# Editing a nanobody against a fungal DUF6593 protein

The surface covered by this nanobody is a run of β-strands and a neighbouring loop on a DUF6593 domain-containing protein from the fungal family Russulaceae. The structures and outcomes described here all come from computation: they are plausible, but no experiment has checked them.

Target: MVKTGIPFMLNDRTGSLSGSEFVDLYDRIYLRVCCTHRDSNGASEYGMYNMLARHHEIPVATFQYGAGGALGNITFISSEGSMRTQAMAAFLVEVGGPRHRKFTASDGREYSWSWRTSTQEDLEWSCVNANGHTVAWYAVSSGHMFGVEEPYPHLAIDFLATLMIMRHIAARNT

Starting nanobody: EVQLVESGGGLVQAGGSLRLSCVASGIDIENNDLAWYRQPPGNERDWVATIDVFNTFYADSVKGRFTVSRDNAKNTLYLQMNSLEPEDTATYYCWDENNGIWGQGTLVTVSS

Backbone model:
């Protein structure tokens, strides 16, 4: 039974930036993020896939990083197959500090990610809307969990994609 | 406390095969990005192959000849090298990207 109105709470099976599966606790969604290309200069490409979709071989988003993990492009692929490509640096704009960035999601509204550490074992990311309300989060205290709050599950791909880029940025900048 | 130890290097004639091993200790490699690099005499380290949770990747110079794999139960990374050429002569290193740790290397010499 699919529970309507329950927030998406996805278990991040590896906790690793190199690849993972994000599985909803109620089996409503199953996203895979994995590396699809690497070269000798250290450039890489990642794909995000909806593993429950009929054509799960077609990504819902791709991430391109340059040599040394330099920021490249993010591409979102709609269910109709249309593609929207943006430079990551233009999409996720730094605000006030290296771990606070804003972006415009597919609904045309602005959101921001911020990193907060409550303990050495509990690294958390919080995504807020323009009114300061939390809409998505990433927590490590009880395993690696990605959450999307109740009114926003249709933006789960946007929030997970932006989270993965934020985590990549943080890992490279120490 | 974390160590990677390569073995299996040696002298081999061109056209031959060799299997390298990299045993990890102090970490569990199951979900890690692991790679082989090689350093030819007098040159920089060059990327050879990577294995991650889902996929493997190869430098163009070794595609079709080398195969990277791992055995999670033995906490060991492998590199199977076939159709060896003198240009494959190098010290081979394993690398754990997640921890930023290099092994000490194992020398492979391919004679003509």
């Amino acid at each position: 039974m699919v529970k309507t109105g329950i927030p998406f709470m996805l278990n991040d099976r590896t906790g690793s930036l190199s690849g993972s599966e994000f599985v909803d606790l109620y089996d409503r969604i199953y996203l895979r993020v994995c590396c699809t290309h690497r070269d000798s200069n250290g450039a890489s490409e990642y794909g995000m896939y909806n593993m429950l979709a009929r054509h799960h071989e077609i990504p819902v988003a791709t991430f391109q990083y340059g040599a040394g993990g330099a920021l490249g492009n993010i591409t979102f692929i709609s269910s109709e197959g249309s593609m929207r490509t943006q430079a990551m640096a233009a999409f996720l704009v730094e605000v006030g500090g290296p771990r606070h960035r804003k972006f415009t999601a597919s609904d045309g509204r602005e959101y921001s990610w911020s990193w907060r550490t409550s303990t050495q074992e509990d690294l958390e990311w919080s995504c807020v809307n323009a009114n300061g309300h939390t809409v998505a989060w990433y927590a490590v205290s009880s395993g690696h969990m990605f959450g999307v709050e109740e009114p926003y599950p249709h933006l789960a791909i946007d929030f997970l994609a932006t989270l993965m880029i934020m985590r990549h940025i943080a890992a490279r900048n120490t | 406390e974390v160590q990677l130890v390569e073995s299996g290097g040696g002298l081999v004639q061109a056209g031959g095969s060799l299997r390298l091993s990299c045993v990890a200790s102090g970490i569990d490699i199951e979900n890690n990005d692991l790679a082989w690099y090689r350093q030819p005499p007098g040159n920089e380290r060059d990327w050879v192959a990577t294995i991650d949770v889902f996929n493997t990747f190869y430098a163009d110079s070794v595609k079709g000849r080398f195969t990277v794999s791992r055995d999670n139960a033995k906490n060991t990374l492998y590199l199977q090298m076939n159709s060896l050429e003198p240009e494959d002569t190098a010290t081979y290193y394993c690398w754990d990207e997640n921890n930023g740790i290099w092994g000490q290397g194992t020398l492979v010499t391919v004679s003509s």

Residues are numbered sequentially along each chain, without an antibody numbering scheme. At the start, the target's Arg38 sat among three acidic binder residues (Asp33, Asp52 and Glu97), while the binder's Phe54 and Phe57 lay against the strands. Each round was compared with the working design, the best sequence up to that point.

## Round 1: Asp33Asn, Phe57Arg and Glu97Leu

The binder's Asp33 (CDR1) and Glu97 (CDR3) formed salt bridges with the target's Arg38, and Asp33 also hydrogen-bonded to target Ser18. Phe57 (CDR2) rested along the target from Cys35 to Arg38.

Predicted affinity decreased sharply, and no reliable pose emerged. Removing negative charge while adding positive charge probably suited Arg38 poorly, though the substitutions' effects could not be separated.

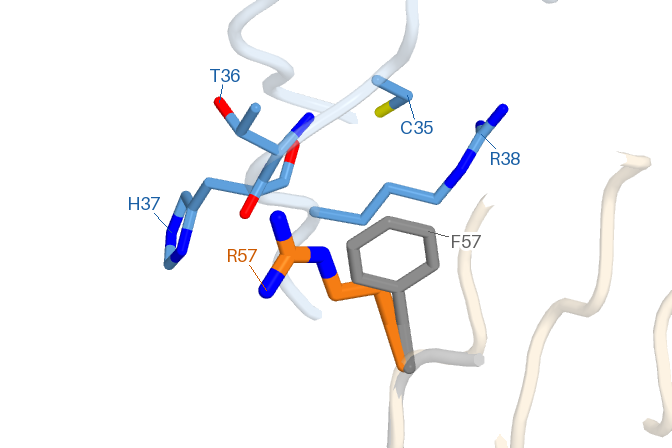
Phe57Arg overlaid on the earlier pose near target Cys35 to Arg38, with the old side chain gray, the new one orange and target residues blue. Here and below, any dashes link polar atoms that lie close in one sampled model; the text follows the consensus of the predictions, so the two can differ.

## Round 2: Phe57Val

This time the ring lying along the target's Cys35 to Arg38 was the only thing replaced.

The substitution was predicted to be very damaging, leaving the binder's placement uncertain. Valine is hydrophobic too, but probably too short to cover a strand as a broad, flat ring does.

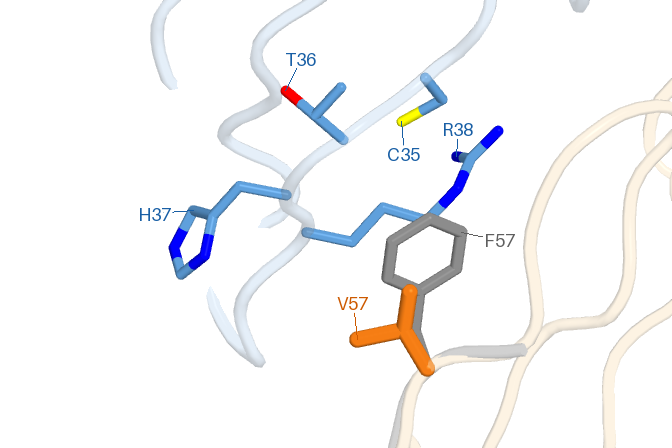
Phe57Val overlaid on the earlier pose beside target Cys35 to Arg38.

## Round 3: Glu97Asn

The binder's Glu97, salt-bridged to target Arg38, became a shorter, neutral amide.

The variant was inferior by the score. Asn97 made no lasting contact with the target, suggesting that the position needed glutamate's charge, its reach or both.

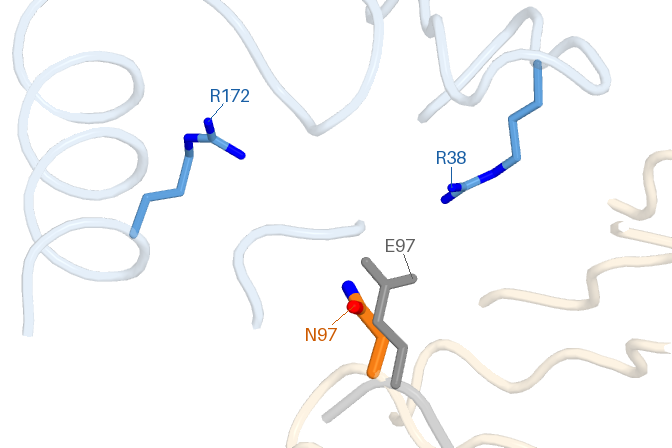
Glu97Asn with target Arg38 and Arg172.

## Round 4: Asp52Glu, Phe57Pro and Glu97Asp

The binder's Asp52 (CDR2) and Glu97, both paired with target Arg38, swapped side-chain lengths. Proline replaced the strand-covering Phe57.

Predicted affinity fell steeply, with no trustworthy pose. Preserving charge was not enough: losing the ring could account for this, although the resized acids may also have been misaligned.

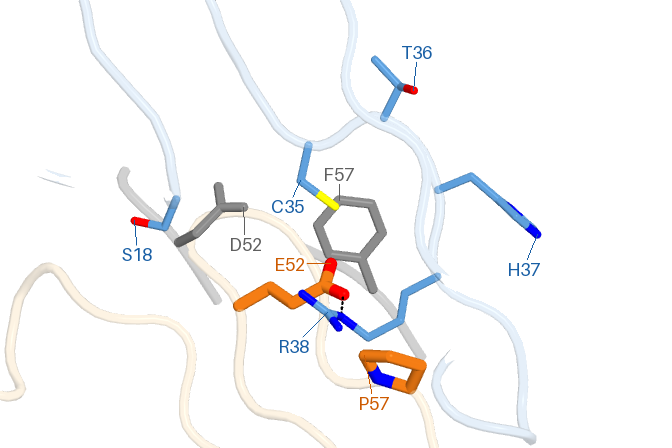
Asp52Glu and Phe57Pro with target Ser18 and Cys35 to Arg38.

## Round 5: Asn31Ser, Asp52Tyr and Asn55Trp

The binder's Asn31 (CDR1) leaned on target Thr14, Asp52 paired with Arg38, and Asn55 (CDR2) hydrogen-bonded to the backbone of Cys35.

The combination was far inferior by the score and could not be placed reliably. Bulky aromatics may have crowded space that had held small polar groups, but no single substitution could be blamed.

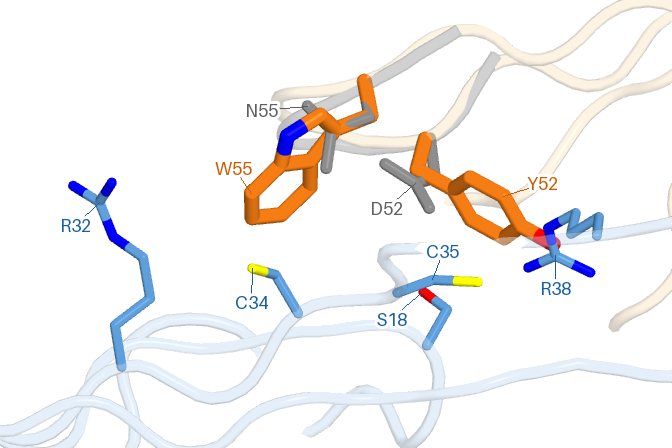
Asp52Tyr and Asn55Trp overlaid on the earlier pose near target Ser18, Arg32, Cys34, Cys35 and Arg38.

## Round 6: Thr50Arg, Phe57Arg and Glu97Pro

The binder's Thr50 (CDR2), Phe57 and Glu97 all touched target Arg38, the first two through packing and the last through a salt bridge.

Together, the substitutions were predicted to be severely damaging, and the pose was unresolved. New arginines and the loss of an acid plausibly made the binder repel Arg38.

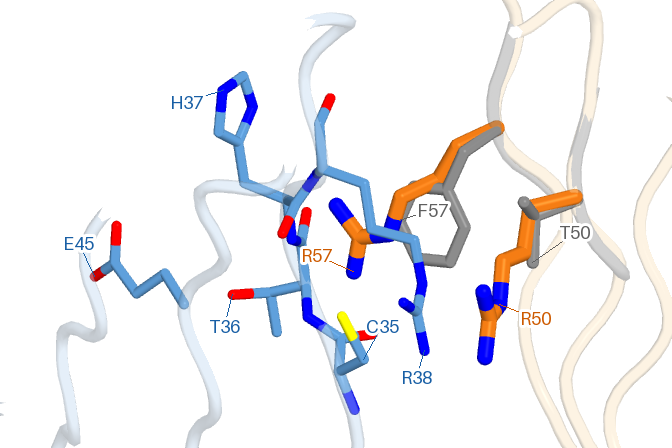
Phe57Arg and Thr50Arg overlaid on the earlier pose near target Cys35 to Arg38 and Glu45.

## Round 7: Phe57Arg

Arginine again replaced the binder's ring over target Cys35 to Arg38, now with no accompanying change.

Predicted affinity dropped heavily, without a dependable pose. This substitution could therefore have sufficed to spoil rounds 1 and 6, which say little about their other edits. Since valine also fared badly, the missing ring is a likelier common cause than charge.

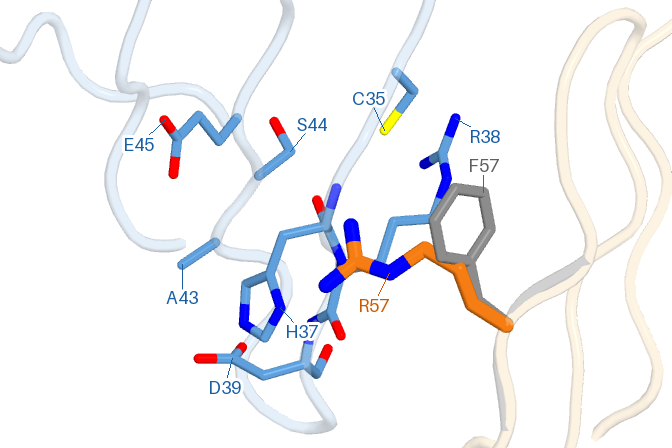
Phe57Arg overlaid on the earlier pose near target Cys35, His37 to Asp39 and Ala43 to Glu45.

## Round 8: Asp52Gly

The binder's Asp52, a salt-bridge partner of target Arg38, lost its side chain entirely.

The result was much inferior by the score, with no convincing placement. The lost charge may have mattered, and glycine may also have loosened the CDR2 loop carrying Phe54 and Phe57.

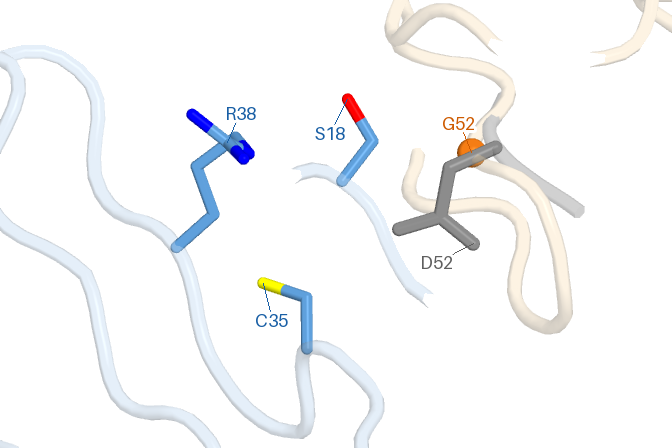
Asp52Gly with target Ser18, Cys35 and Arg38.

## Round 9: Asn55Val

The binder's Asn55 hydrogen-bonded to the backbone of target Cys35, which a valine side chain cannot do.

A large decrease in predicted affinity followed, and the pose became uncertain. Beyond the missing bond, a β-branched residue may have fitted the loop's shape poorly.

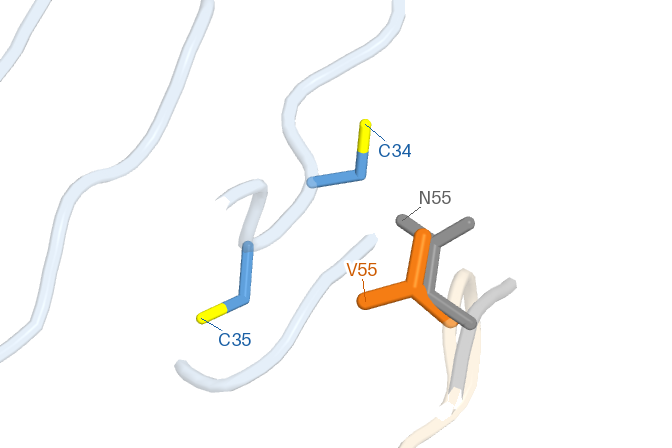
Asn55Val overlaid on the earlier pose beside target Cys34 and Cys35.

## Round 10: Asp33Gly, Val53Ala and Asn98Asp

The binder's Asp33 contacted target Ser18 and Arg38. Val53 (CDR2) had no steady partner, and Asn98 (CDR3) only grazed target Ser16.

Predicted affinity increased, and the working design took on all three substitutions. Asp98 hydrogen-bonded to target Ser16 and the backbone of Leu17. Gly33 gave up the salt bridge but held Ser18 through its own backbone, while Ala53 brushed Thr14, Ser18 and Gly19. Elsewhere, binder Asn31 and Glu97 gained hydrogen bonds to target Ser16 and Tyr46, respectively.

Smaller side chains may have let the binder settle against the serine-rich loop, though no substitution can take sole credit. Some strand packing was lost, as was Asn55's bond to Cys35, so that bond alone probably did not explain round 9.

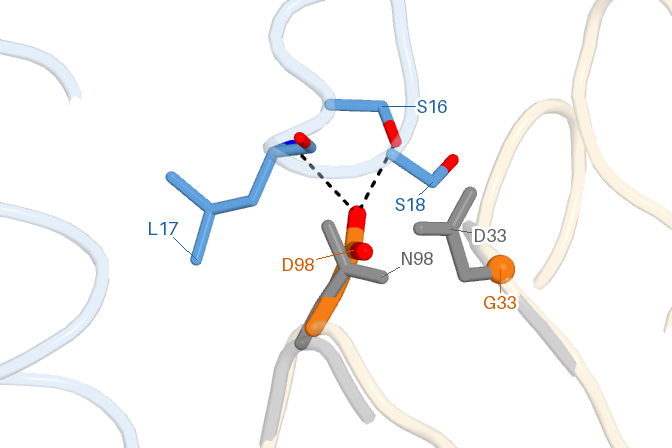
Asn98Asp and Asp33Gly near target Ser16 to Ser18, with the old binder overlaid on the new pose.

## Round 11: Asp98His

The binder's newly acquired Asp98 hydrogen-bonded to target Ser16 and the Leu17 backbone.

Histidine was predicted to be strongly damaging. It lay against Leu17 without those bonds, and contacts gained elsewhere, including binder Asn32 with target Ser16, did not compensate. A compact carboxylate seems better suited to accepting hydrogen bonds from this loop's hydroxyl and backbone NH groups.

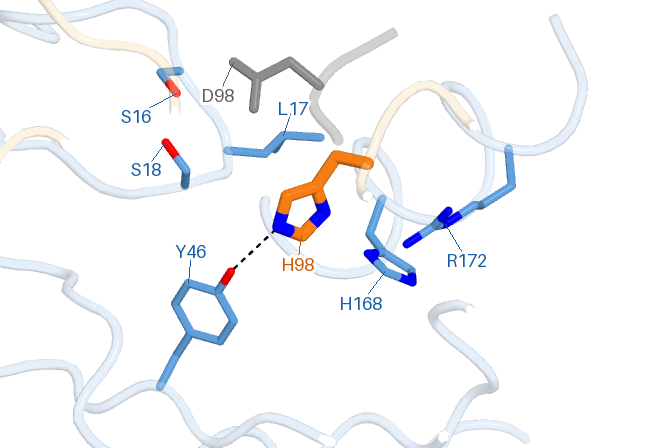
Asp98His with target Ser16 to Ser18, Tyr46, His168 and Arg172.

## Round 12: Gly100Ala

The binder's Gly100 (CDR3) made only glancing contact with Ala171, on a target helix.

Adding a methyl group was predicted to be advantageous, and Ala100 joined the working design. It packed against target Arg172, while binder Asp98 gained hydrogen bonds to the side chain and backbone of target Ser18. Binder Glu97 lost a salt bridge to Arg172. Alanine may have both filled a small gap and steadied CDR3.

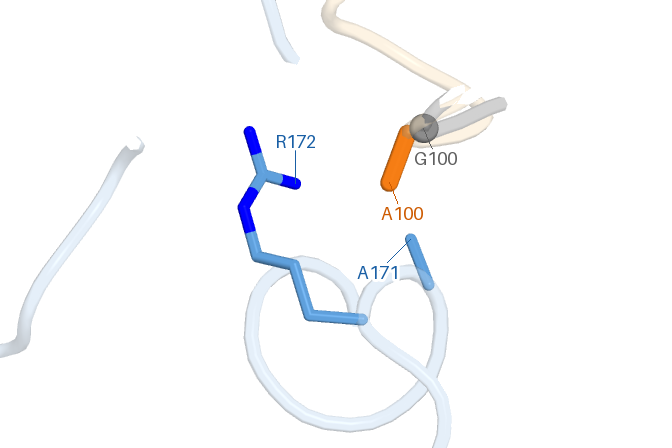
Gly100Ala beside target Ala171 and Arg172.

## Round 13: Thr50His

The binder's Thr50 sat against target Arg38.

Predicted affinity decreased with histidine, so threonine stayed. His50 kept the packing and added a hydrogen bond to Arg38, and other binder residues gained contacts with target Cys35, Thr36 and Ser40. These contacts do not explain the decline.

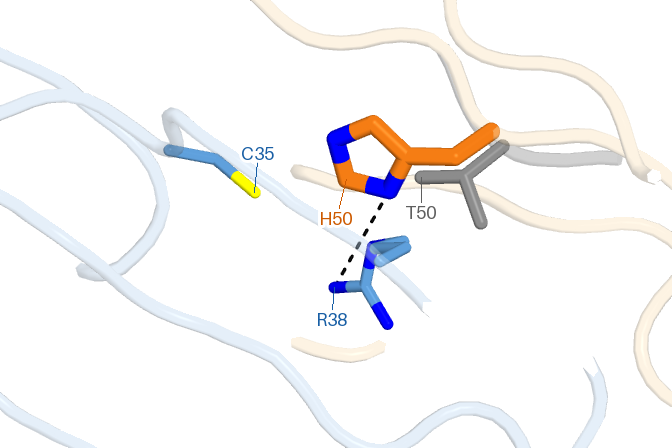
Thr50His with target Cys35 and Arg38.

## Round 14: Asn31Gln, Thr50Arg and Asp52Asn

The binder's Asn31 touched target Thr14 and bonded to Ser16 through its backbone, while Thr50 adjoined Arg38. By now, Asp52 only skimmed Ser18 and Cys35.

This variant was greatly inferior by the score and lacked a credible pose. Adding a positive charge beside Arg38 while removing a negative one is a possible cause, but no substitution was isolated.

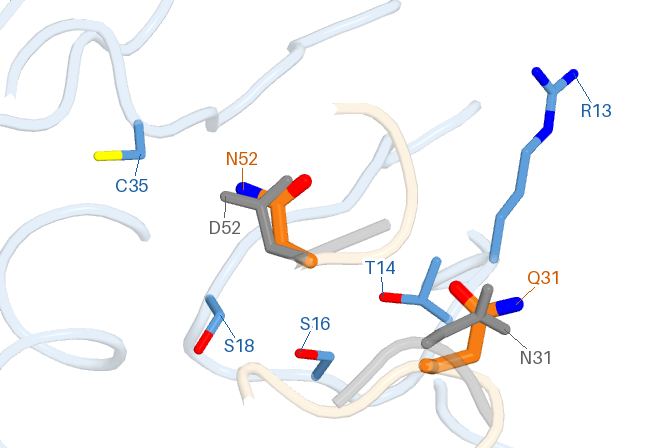
Asn31Gln and Asp52Asn overlaid on the earlier pose near target Arg13, Thr14, Ser16, Ser18 and Cys35.

## Round 15: Asn31Pro, Asn32Tyr and Phe57His

In CDR1, Asn31 contacted target Thr14 and Ser16, and Asn32 lightly touched Ser16. The binder's Phe57 covered target Cys35 and Arg38.

The set was predicted to be damaging and was not kept. Tyr32 packed against Thr14, but Pro31 lost the backbone hydrogen bond and His57 only just reached Cys35. The smaller, more polar ring may have covered the strand poorly, though the CDR1 changes could share the blame.

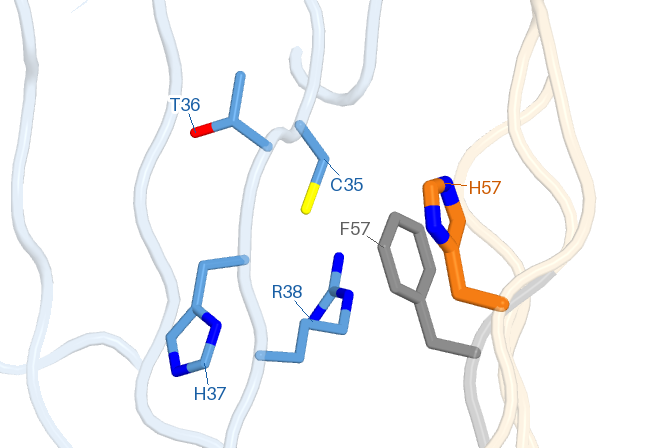
Phe57His beside target Cys35 to Arg38.

## The resulting design

The best design overall came from round 12 and carried Asp33Gly, Val53Ala, Asn98Asp and Gly100Ala. It was far superior to the start by the score, with a confidently modelled interface.

Final nanobody: EVQLVESGGGLVQAGGSLRLSCVASGIDIENNGLAWYRQPPGNERDWVATIDAFNTFYADSVKGRFTVSRDNAKNTLYLQMNSLEPEDTATYYCWDEDNAIWGQGTLVTVSS

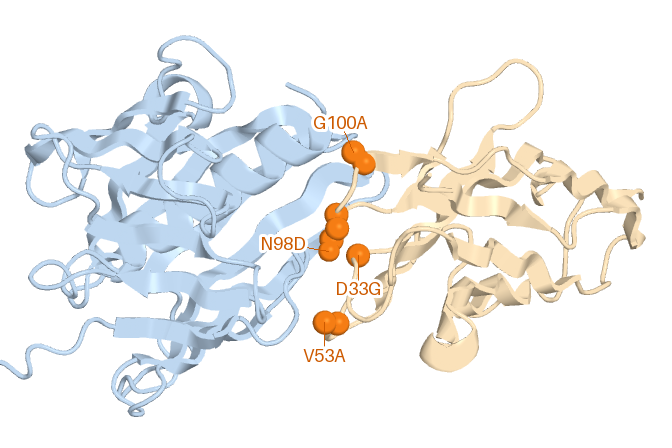
The whole final complex, with the target pale blue, the binder pale orange and side chains that differ from the start as orange spheres.

## What this target wants from a binder

On the strands, the predictions favor broad hydrophobic rings: binder Phe57 over target Cys35 and Arg38, alongside Phe54 over Gly19, Ser20, Arg32 and Cys34. Around Arg38, they favor a long acid at binder position 97 and a compact threonine at 50, with framework Trp47 covering Arg38 to Ser40. Phe54 and Trp47 were never varied, so only their contacts support them.

At the target's Ser16 to Ser18 loop, the predictions favor aspartate at binder position 98, accompanied by backbone hydrogen bonds from Asn31 and Gly33. Beside the helix's Arg172, they prefer alanine to glycine at 100.

They argue against replacing Phe57, shortening and neutralizing Glu97, or putting histidine at 50 or 98, and less firmly against adding positive charge near Arg38. They also favor keeping Asp52 and Asn55, whose individual replacement in the starting design was very costly even though neither made a firm target contact in the final model.